Interviewer: How does a nanobody grip a site where greasy side chains lie among loops with exposed polar backbone? The target is a GntR family transcriptional regulator from Lachnospiraceae.

Target: MLIEIDYRDKRPLYEQISGKIEELILCGVISADEALPSVRSLAMDLSINPNTIQKAYDALEQRGLCYSVTGRGRFAASADEVLPAKKREILDELDAVVDKAAKIGMTSAELIDRVSKKMTT

Starting nanobody: EVQLLESGGGEVQPGGSLRLSCAASGFTFSGYSFSWYRQAPGKQREWVSHINKNGRTIYAESVKGRFTISRDNAKNTLYLQMSSLRAEDTAVYYCARIENLLTQEVDVWGQGTLVTVKP

Modelled complex:
Amino acid sequence: MLIEIDYRDKRPLYEQISGKIEELILCGVISADEALPSVRSLAMDLSINPNTIQKAYDALEQRGLCYSVTGRGRFAASADEVLPAKKREILDELDAVVDKAAKIGMTSAELIDRVSKKMTT
Amino acid sequence: EVQLLESGGGEVQPGGSLRLSCAASGFTFSGYSFSWYRQAPGKQREWVSHINKNGRTIYAESVKGRFTISRDNAKNTLYLQMSSLRAEDTAVYYCARIENLLTQEVDVWGQGTLVTVKP
């Protein structure tokens, strides 16, 4: 339920899992230094191959969203440490979208209106 | 003795509102995270909303924008404010002390309170 796998989604399972955990870390629901469940425990709970969970955790760690402590497991990183880089990434994606919009003649007024409506819902 | 006791359930018309309470006792309330779950007749229990120790919240898509989870650490009480209720919200609602959010590991369940949204 909290982590729901959408088998119609074309993304790999590990990306769906890591993406949800990332959201929870960035919004602060998973607190800094909170222990993540073991690969086996989470795999059992989701009925997913442990290798998929391992890959999701590896992806999170590569992006700095969690860290390992030898002999103790994996832990969530602080949102404060990772949010600036994530915000930059989102703004880069926005720039690309704005460039595409400008090429077909969309106005800044149209884009601003859409952003305003989307963020208020 | 660790206990969670729900109250505030009842009958309501579609579009109506109810506020559920969950009184906690026997442990340090402020040190734990909590969720609300619900179980409709004939269905599996499903997660509704979560609030962590720092007051950060998340919601199931089916209730986002209509339900608000909150906590009052001074009163050792968890709340669920429900608005814009629909027939599909009819269920027994349970509060739960959460051991692990990602595995949805619950270490203490409440007894439940019935919410009926009349068609």
């Amino acid at each position: 339920m909290l982590i729901e796998i959408d088998y119609r989604d074309k993304r790999p399972l590990y990306e769906q899992i890591s993406g949800k955990i990332e959201e929870l870390i960035l919004c602060g629901v998973i607190s800094a230094d909170e222990a993540l469940p073991s690969v086996r425990s989470l795999a059992m709970d989701l009925s997913i191959n442990p290798n998929t969970i391992q890959k999701a955790y590896d992806a999170l760690e590569q992006r700095g969203l969690c860290y390992s402590v030898t002999g103790r497991g994996r832990f969530a990183a602080s949102a404060d440490e990772v949010l600036p880089a994530k915000k930059r990434e989102i703004l880069d994606e926005l720039d690309a979208v704005v460039d595409k919009a400008a090429k077909i003649g969309m106005t800044s007024a149209e884009l601003i209106d859409r952003v305003s409506k989307k963020m208020t819902t | 003795e660790v206990q969670l006791l729900e109250s505030g359930g009842g009958e309501v018309q579609p579009g109506g509102s109810l506020r559920l309470s969950c009184a906690a006792s026997g442990f340090t309330f402020s040190g734990y995270s909590f969720s609300w779950y619900r179980q409709a007749p004939g269905k599996q229990r499903e997660w509704v909303s979560h609030i962590n120790k720092n007051g950060r919240t998340i919601y199931a898509e089916s209730v986002k924008g209509r339900f608000t989870i909150s906590r009052d650490n001074a009163k050792n009480t968890l709340y669920l404010q429900m608005s814009s209720l629909r027939a599909e919200d009819t269920a027994v609602y349970y509060c739960a002390r959460i051991e692990n959010l990602l595995t949805q590991e619950v270490d203490v369940w409440g007894q439940g309170t019935l919410v009926t949204v009349k068609p």

Designer: It has to cover hydrophobic surface without leaving buried polar groups unpaired. All structures and outcomes here are computed, and none has been measured. Numbering runs sequentially along each chain, rather than by an antibody scheme. Each round alters the best design so far, the template.

Interviewer: What comes of changing the binder's Asn54 to Asp in CDR2 and Leu102 to Ile in CDR3?

Designer: The variant ranks lower. Leu102 nestles among target Ile3, Ile21, Ile30 and Pro37, while Asn54 only grazes target Ser31. The variant cannot be placed reliably, so a poorer hydrophobic fit is only a guess.

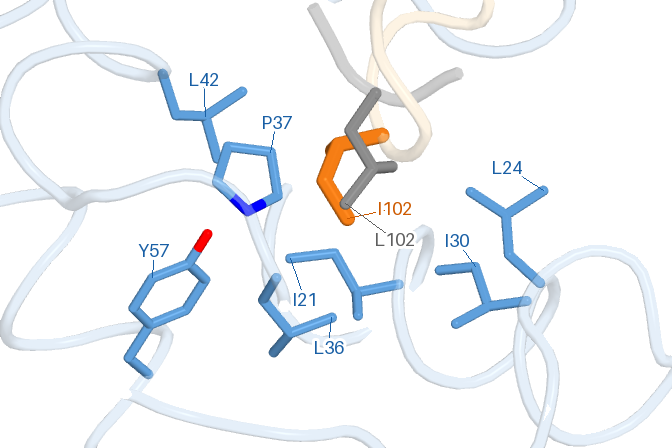
Leu102 to Ile, old side chain gray and new orange, with target residues including Ile21, Ile30 and Pro37 in blue. These views use one predicted model apiece and draw its polar contacts as dashes; a bond that most other predictions lack is treated as absent in the text.

Interviewer: And Arg56 to Leu in CDR2, with Leu102 to Val?

Designer: That ranks far lower. Arg56 lies against target Gly28 and Val29, but the new contacts are uncertain. Valine may be too short for leucine's place, though either replacement could be responsible.

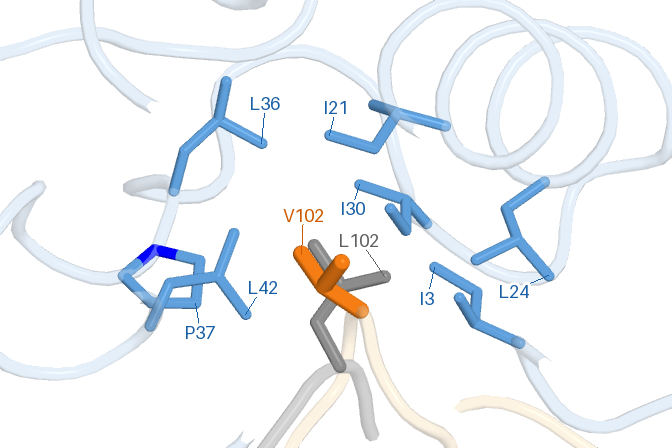
Leu102 to Val, with target Ile3, Ile21, Ile30 and Pro37.

Interviewer: What about Asn54 to Asp, Arg56 to Asn and, in CDR3, Thr103 to Ile?

Designer: It ranks higher and becomes the template. Asp54 now hydrogen bonds to target Ser31, and Asn56 adds a bond to the target's Gly28 backbone. Ile103 keeps threonine's contacts with target Pro37, Leu42 and Asp45 and adds Ser41, while binder Gln104 loses its packing against target Leu2. No single replacement can take the credit.

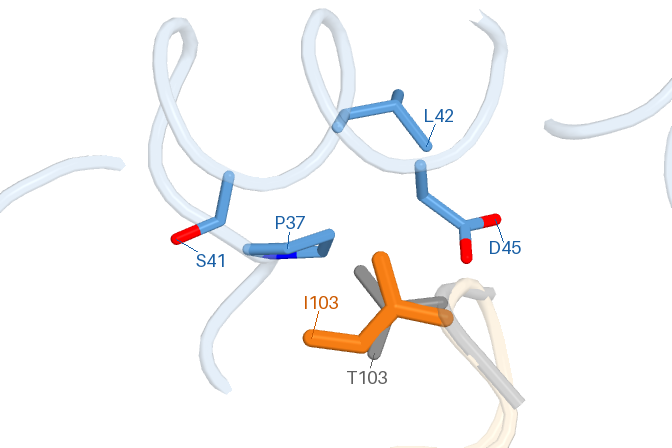
Thr103 to Ile, with target Pro37, Ser41, Leu42 and Asp45.

Interviewer: Asn100 to Gln alone, in CDR3?

Designer: This ranks higher and is carried forward. Both side chains rest on target Pro37, but glutamine also hydrogen bonds to the backbone of target Ala35. Its extra methylene probably brings the amide within reach.

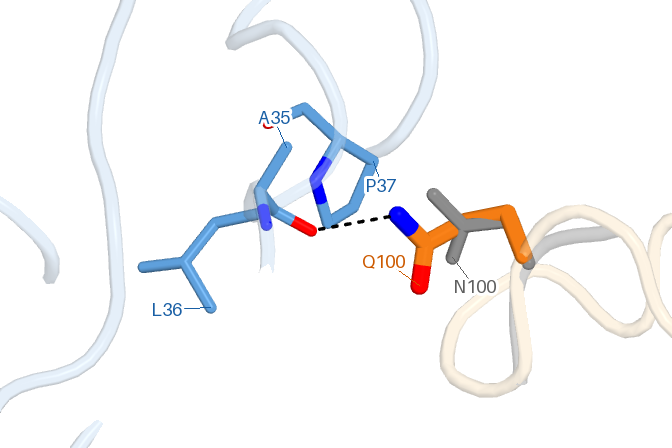
Asn100 to Gln, with target Ala35, Leu36 and Pro37.

Interviewer: How do Asn56 to Phe, Ile103 to Asn and Gln104 to Tyr fare?

Designer: Together they rank far lower, with no dependable binding geometry. Phenylalanine cannot make asparagine's bond to target Gly28, Asn103 brings polarity where isoleucine met target Pro37 and Leu42, and tyrosine adds bulk where glutamine skimmed target Met1 and Leu2. Any of these might hurt.

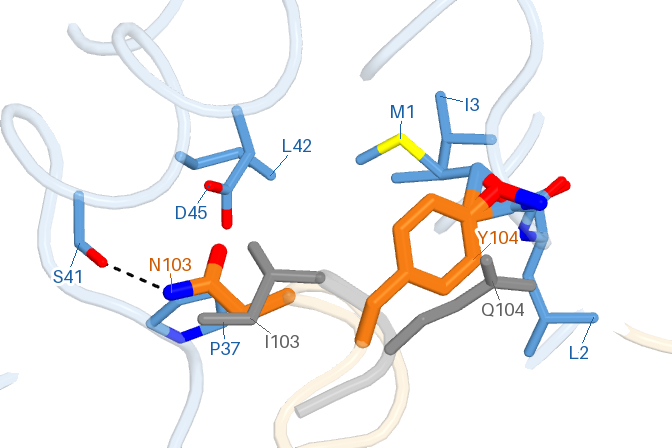
Ile103 to Asn and Gln104 to Tyr, with target Met1, Leu2, Pro37 and Leu42.

Interviewer: Gln100 to Asn, Leu101 to Ile and Leu102 to Ile, all in CDR3?

Designer: The design ranks far lower. Position 101 still meets target Leu2, but Asn100 loses the bond to target Ala35, and Ile102 lets go of target Ile3 and Ile21. Those two positions are the likelier causes.

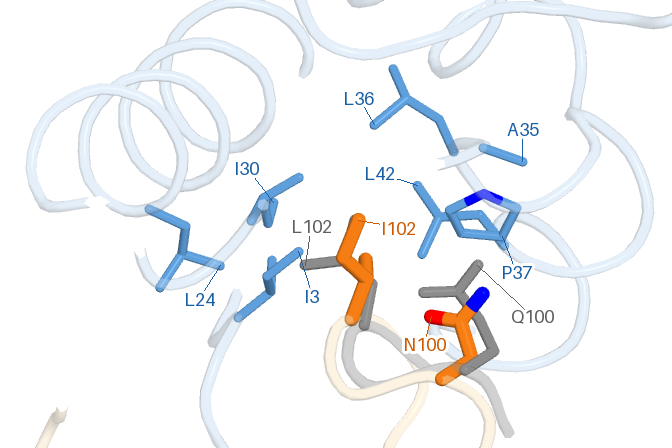
Leu102 to Ile and Gln100 to Asn, with target Ile3, Ile30, Ala35 and Pro37.

Interviewer: What about Thr57 to Val and Ile58 to Tyr in CDR2, plus Ile103 to Leu?

Designer: The rank is about the same, so the template stays. Tyr58 keeps target Leu2 and Val29, reaches Leu24, and hydrogen bonds to target Lys20 and Glu23. Position 57 remains peripheral, and Leu103 keeps isoleucine's partners. The contacts don't explain why the wider footprint earns nothing.

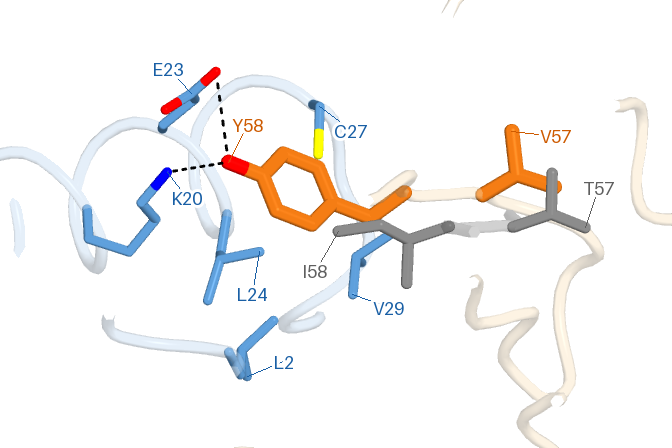
Ile58 to Tyr and Thr57 to Val, with target Lys20, Glu23, Leu24 and Val29.

Interviewer: Ile58 to Val with Ile103 to Thr?

Designer: Roughly level, and neither is kept. Val58 adds target Leu24, Thr103 touches the same residues as isoleucine, and Asp54 loses its bond to target Ser31. Apparently neither that bond nor isoleucine at 103 is essential.

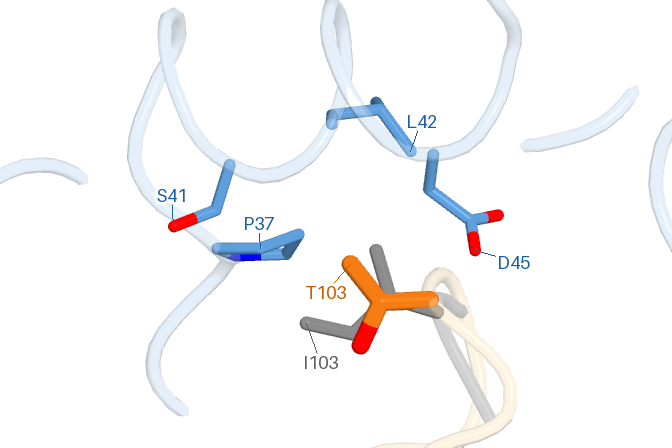
Ile103 to Thr, with target Pro37, Ser41, Leu42 and Asp45.

Interviewer: What does Asn52 to Gln do in CDR2?

Designer: On its own, it ranks far lower. Asn52 hydrogen bonds to target Ser31 and the backbone of Gly28 and Val29. The variant has no trustworthy placement, but I infer that the longer side chain carries its amide past those partners.

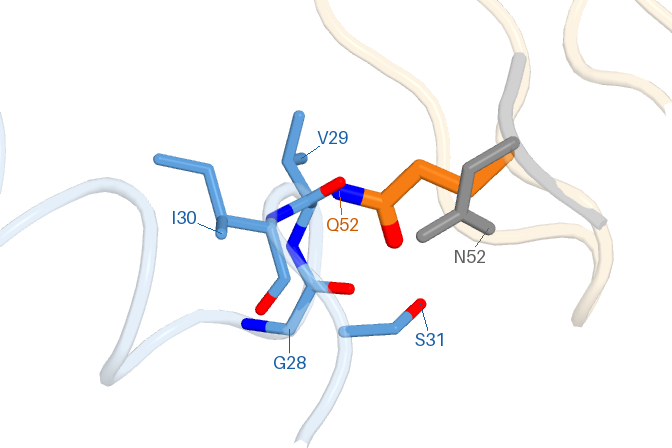
Asn52 to Gln overlaid on the template's pose, with target Gly28, Val29, Ile30 and Ser31.

Interviewer: And Ile58 to Val, Leu102 to Ile and Ile103 to Thr?

Designer: That combination ranks lower. The replacements at 58 and 103 were neutral together, which points to Ile102. It gains target Leu42 but loses Ile3 and Ile21, so branching nearer the backbone seems to suit this hydrophobic patch less well.

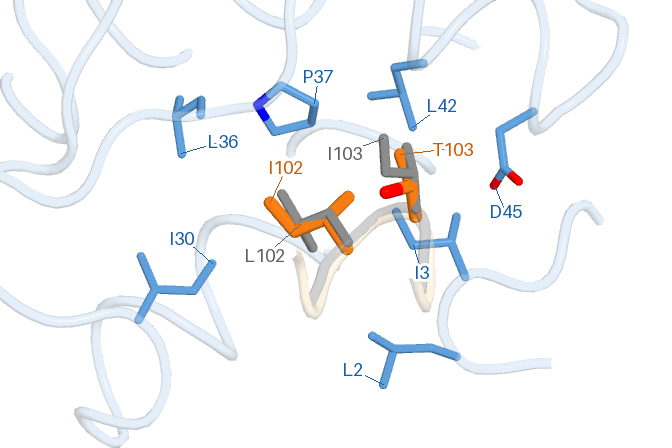
Leu102 to Ile and Ile103 to Thr, with target Ile3, Ile30, Pro37 and Leu42.

Interviewer: Asn56 to Val with Leu101 to Val?

Designer: The pair ranks higher, giving a new template. Val56 gives up a hydrogen bond but still covers target Gly28 and Val29, and position 101 moves from target Leu2 to Glu34. Binder Leu102 gains a backbone-to-backbone hydrogen bond with target Leu2 and contact with Leu42, while binder Ile103 trades target Ser41 and Leu42 for Met1. CDR3 may be seated better, though the two effects cannot be separated.

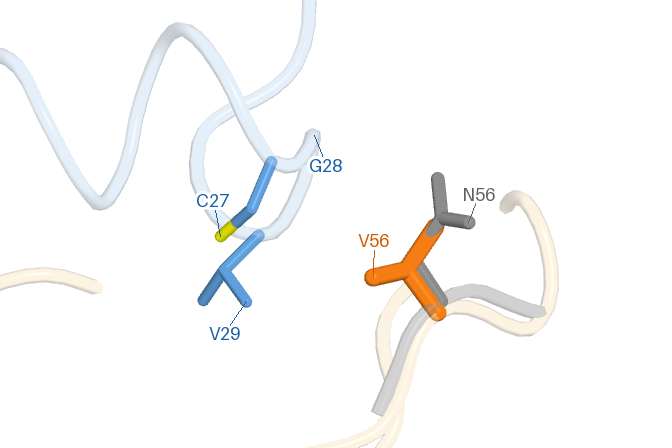
Asn56 to Val, with target Cys27, Gly28 and Val29.

Interviewer: How about Asn52 to Ser and Leu102 to Gln?

Designer: They rank far lower, and how the variant would dock is unclear. Serine may not span asparagine's hydrogen bonds, and glutamine would put an amide among the target's hydrophobic side chains.

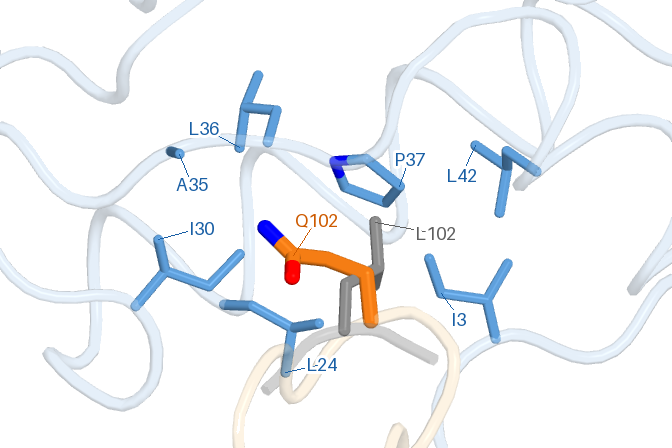
Leu102 to Gln, with target Ile3, Ile30, Pro37 and Leu42.

Interviewer: Asn52 to Ser, Leu102 to Ile and Ile103 to Val?

Designer: The rank hardly moves, and the template stands. Ser52 keeps only the hydrogen bond to target Gly28, and Val103 keeps isoleucine's partners. Here Ile102 retains target Ile3, Ile21 and the backbone bond with Leu2, which may be why it is tolerated. A new salt bridge from binder Lys53 to target Glu34 could also compensate.

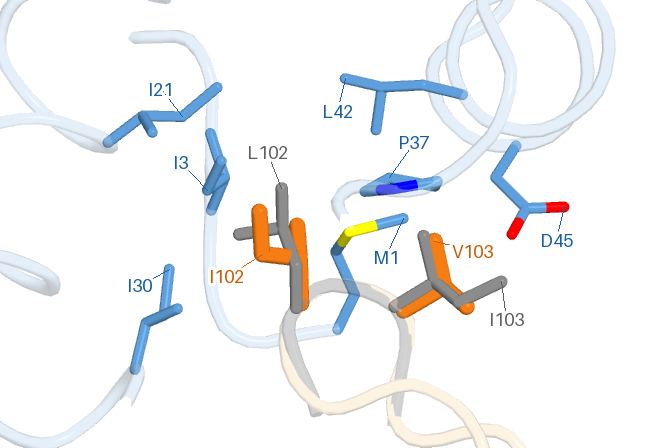
Leu102 to Ile and Ile103 to Val, with target Met1, Ile3, Ile21 and Pro37.

Interviewer: What follows from Gln100 to Asn, Val101 to Leu and Leu102 to Ile?

Designer: A lower rank. Asn100 lacks the bond to target Ala35, and Leu101 leaves target Glu34 for Leu2 and Val29. Ile102 touches only target Ile30 and Pro37 and loses its backbone bond, so CDR3 looks less firmly anchored.

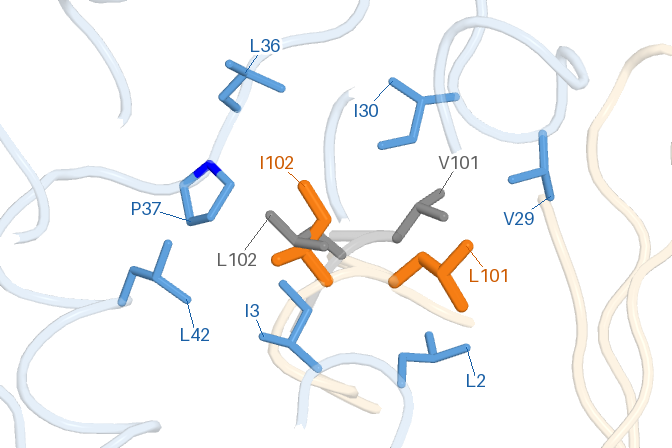
Leu102 to Ile and Val101 to Leu, with target Leu2, Val29, Ile30 and Pro37.

Interviewer: Val56 to Gln and Val101 to Asn?

Designer: This variant ranks far lower. Gln56 keeps valine's partners, and Asn101 swaps target Glu34 for a backbone bond with Ala35. But the nanobody shifts: Asn52 and Asp54 lose their bonds to target Ser31, and Gln100 its bond to target Ala35. Those losses probably outweigh the new contacts.

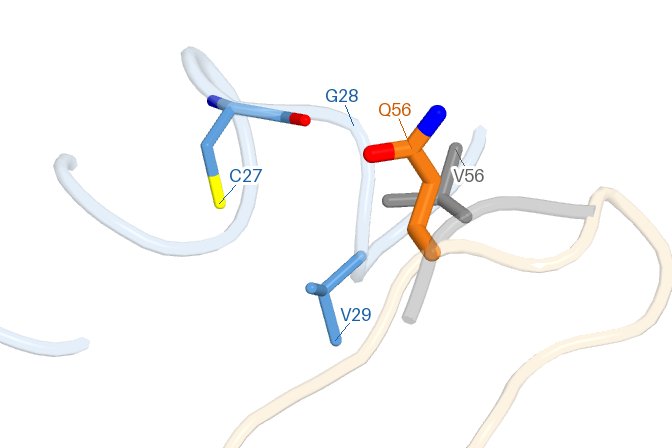
Val56 to Gln, with target Cys27, Gly28 and Val29.

Interviewer: And Asn52 to Val?

Designer: It ranks far lower. Valine touches target Val29, but its side chain cannot hydrogen bond. The bonds from Asp54 to target Ser31 and from Leu102 to target Leu2 also disappear, suggesting that position 52 helps align both loops.

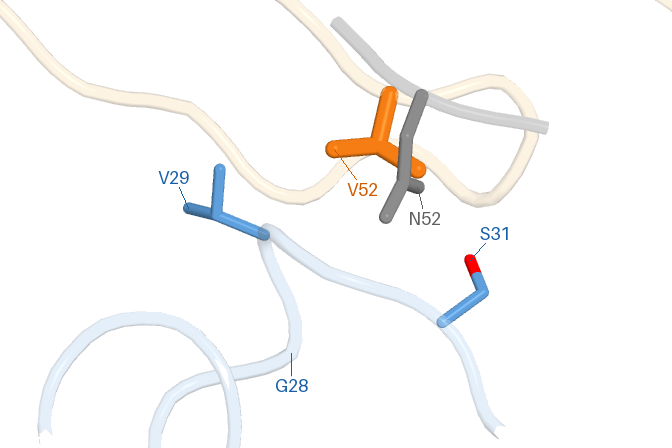
Asn52 to Val, with target Gly28, Val29 and Ser31.

Interviewer: Which design ranks highest overall?

Designer: The template from round eleven, which ranks far higher than the start and carries Asp54, Val56, Gln100, Val101 and Ile103. Its sequence is: EVQLLESGGGEVQPGGSLRLSCAASGFTFSGYSFSWYRQAPGKQREWVSHINKDGVTIYAESVKGRFTISRDNAKNTLYLQMSSLRAEDTAVYYCARIEQVLIQEVDVWGQGTLVTVKP

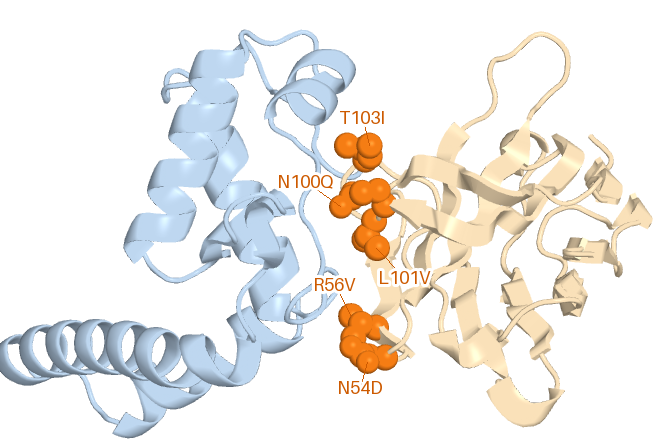
The final complex, target pale blue and binder pale orange, with side chains that differ from the start as orange spheres.

Interviewer: So what does this target want from a binder?

Designer: The predictions favor two anchors. One is a short polar side chain at binder position 52, preferably asparagine, bonded to target Gly28, Val29 and Ser31. The other is leucine at 102, set against target Ile3, Ile21, Pro37 and Leu42, with its backbone paired to target Leu2.

Around them, they favor glutamine at 100 to reach the target's Ala35 backbone, and compact valines together at 56 and 101. Asp54 offers a further bond to target Ser31, while 58 and 103 tolerate several side chains with some nonpolar surface.

They argue against glutamine or valine at 52. Variants with valine or glutamine at 102 also rank far lower, though always alongside another replacement, and isoleucine there at best breaks even. Extra contacts elsewhere do not guarantee tighter predicted binding, especially when the existing hydrogen bonds are disturbed.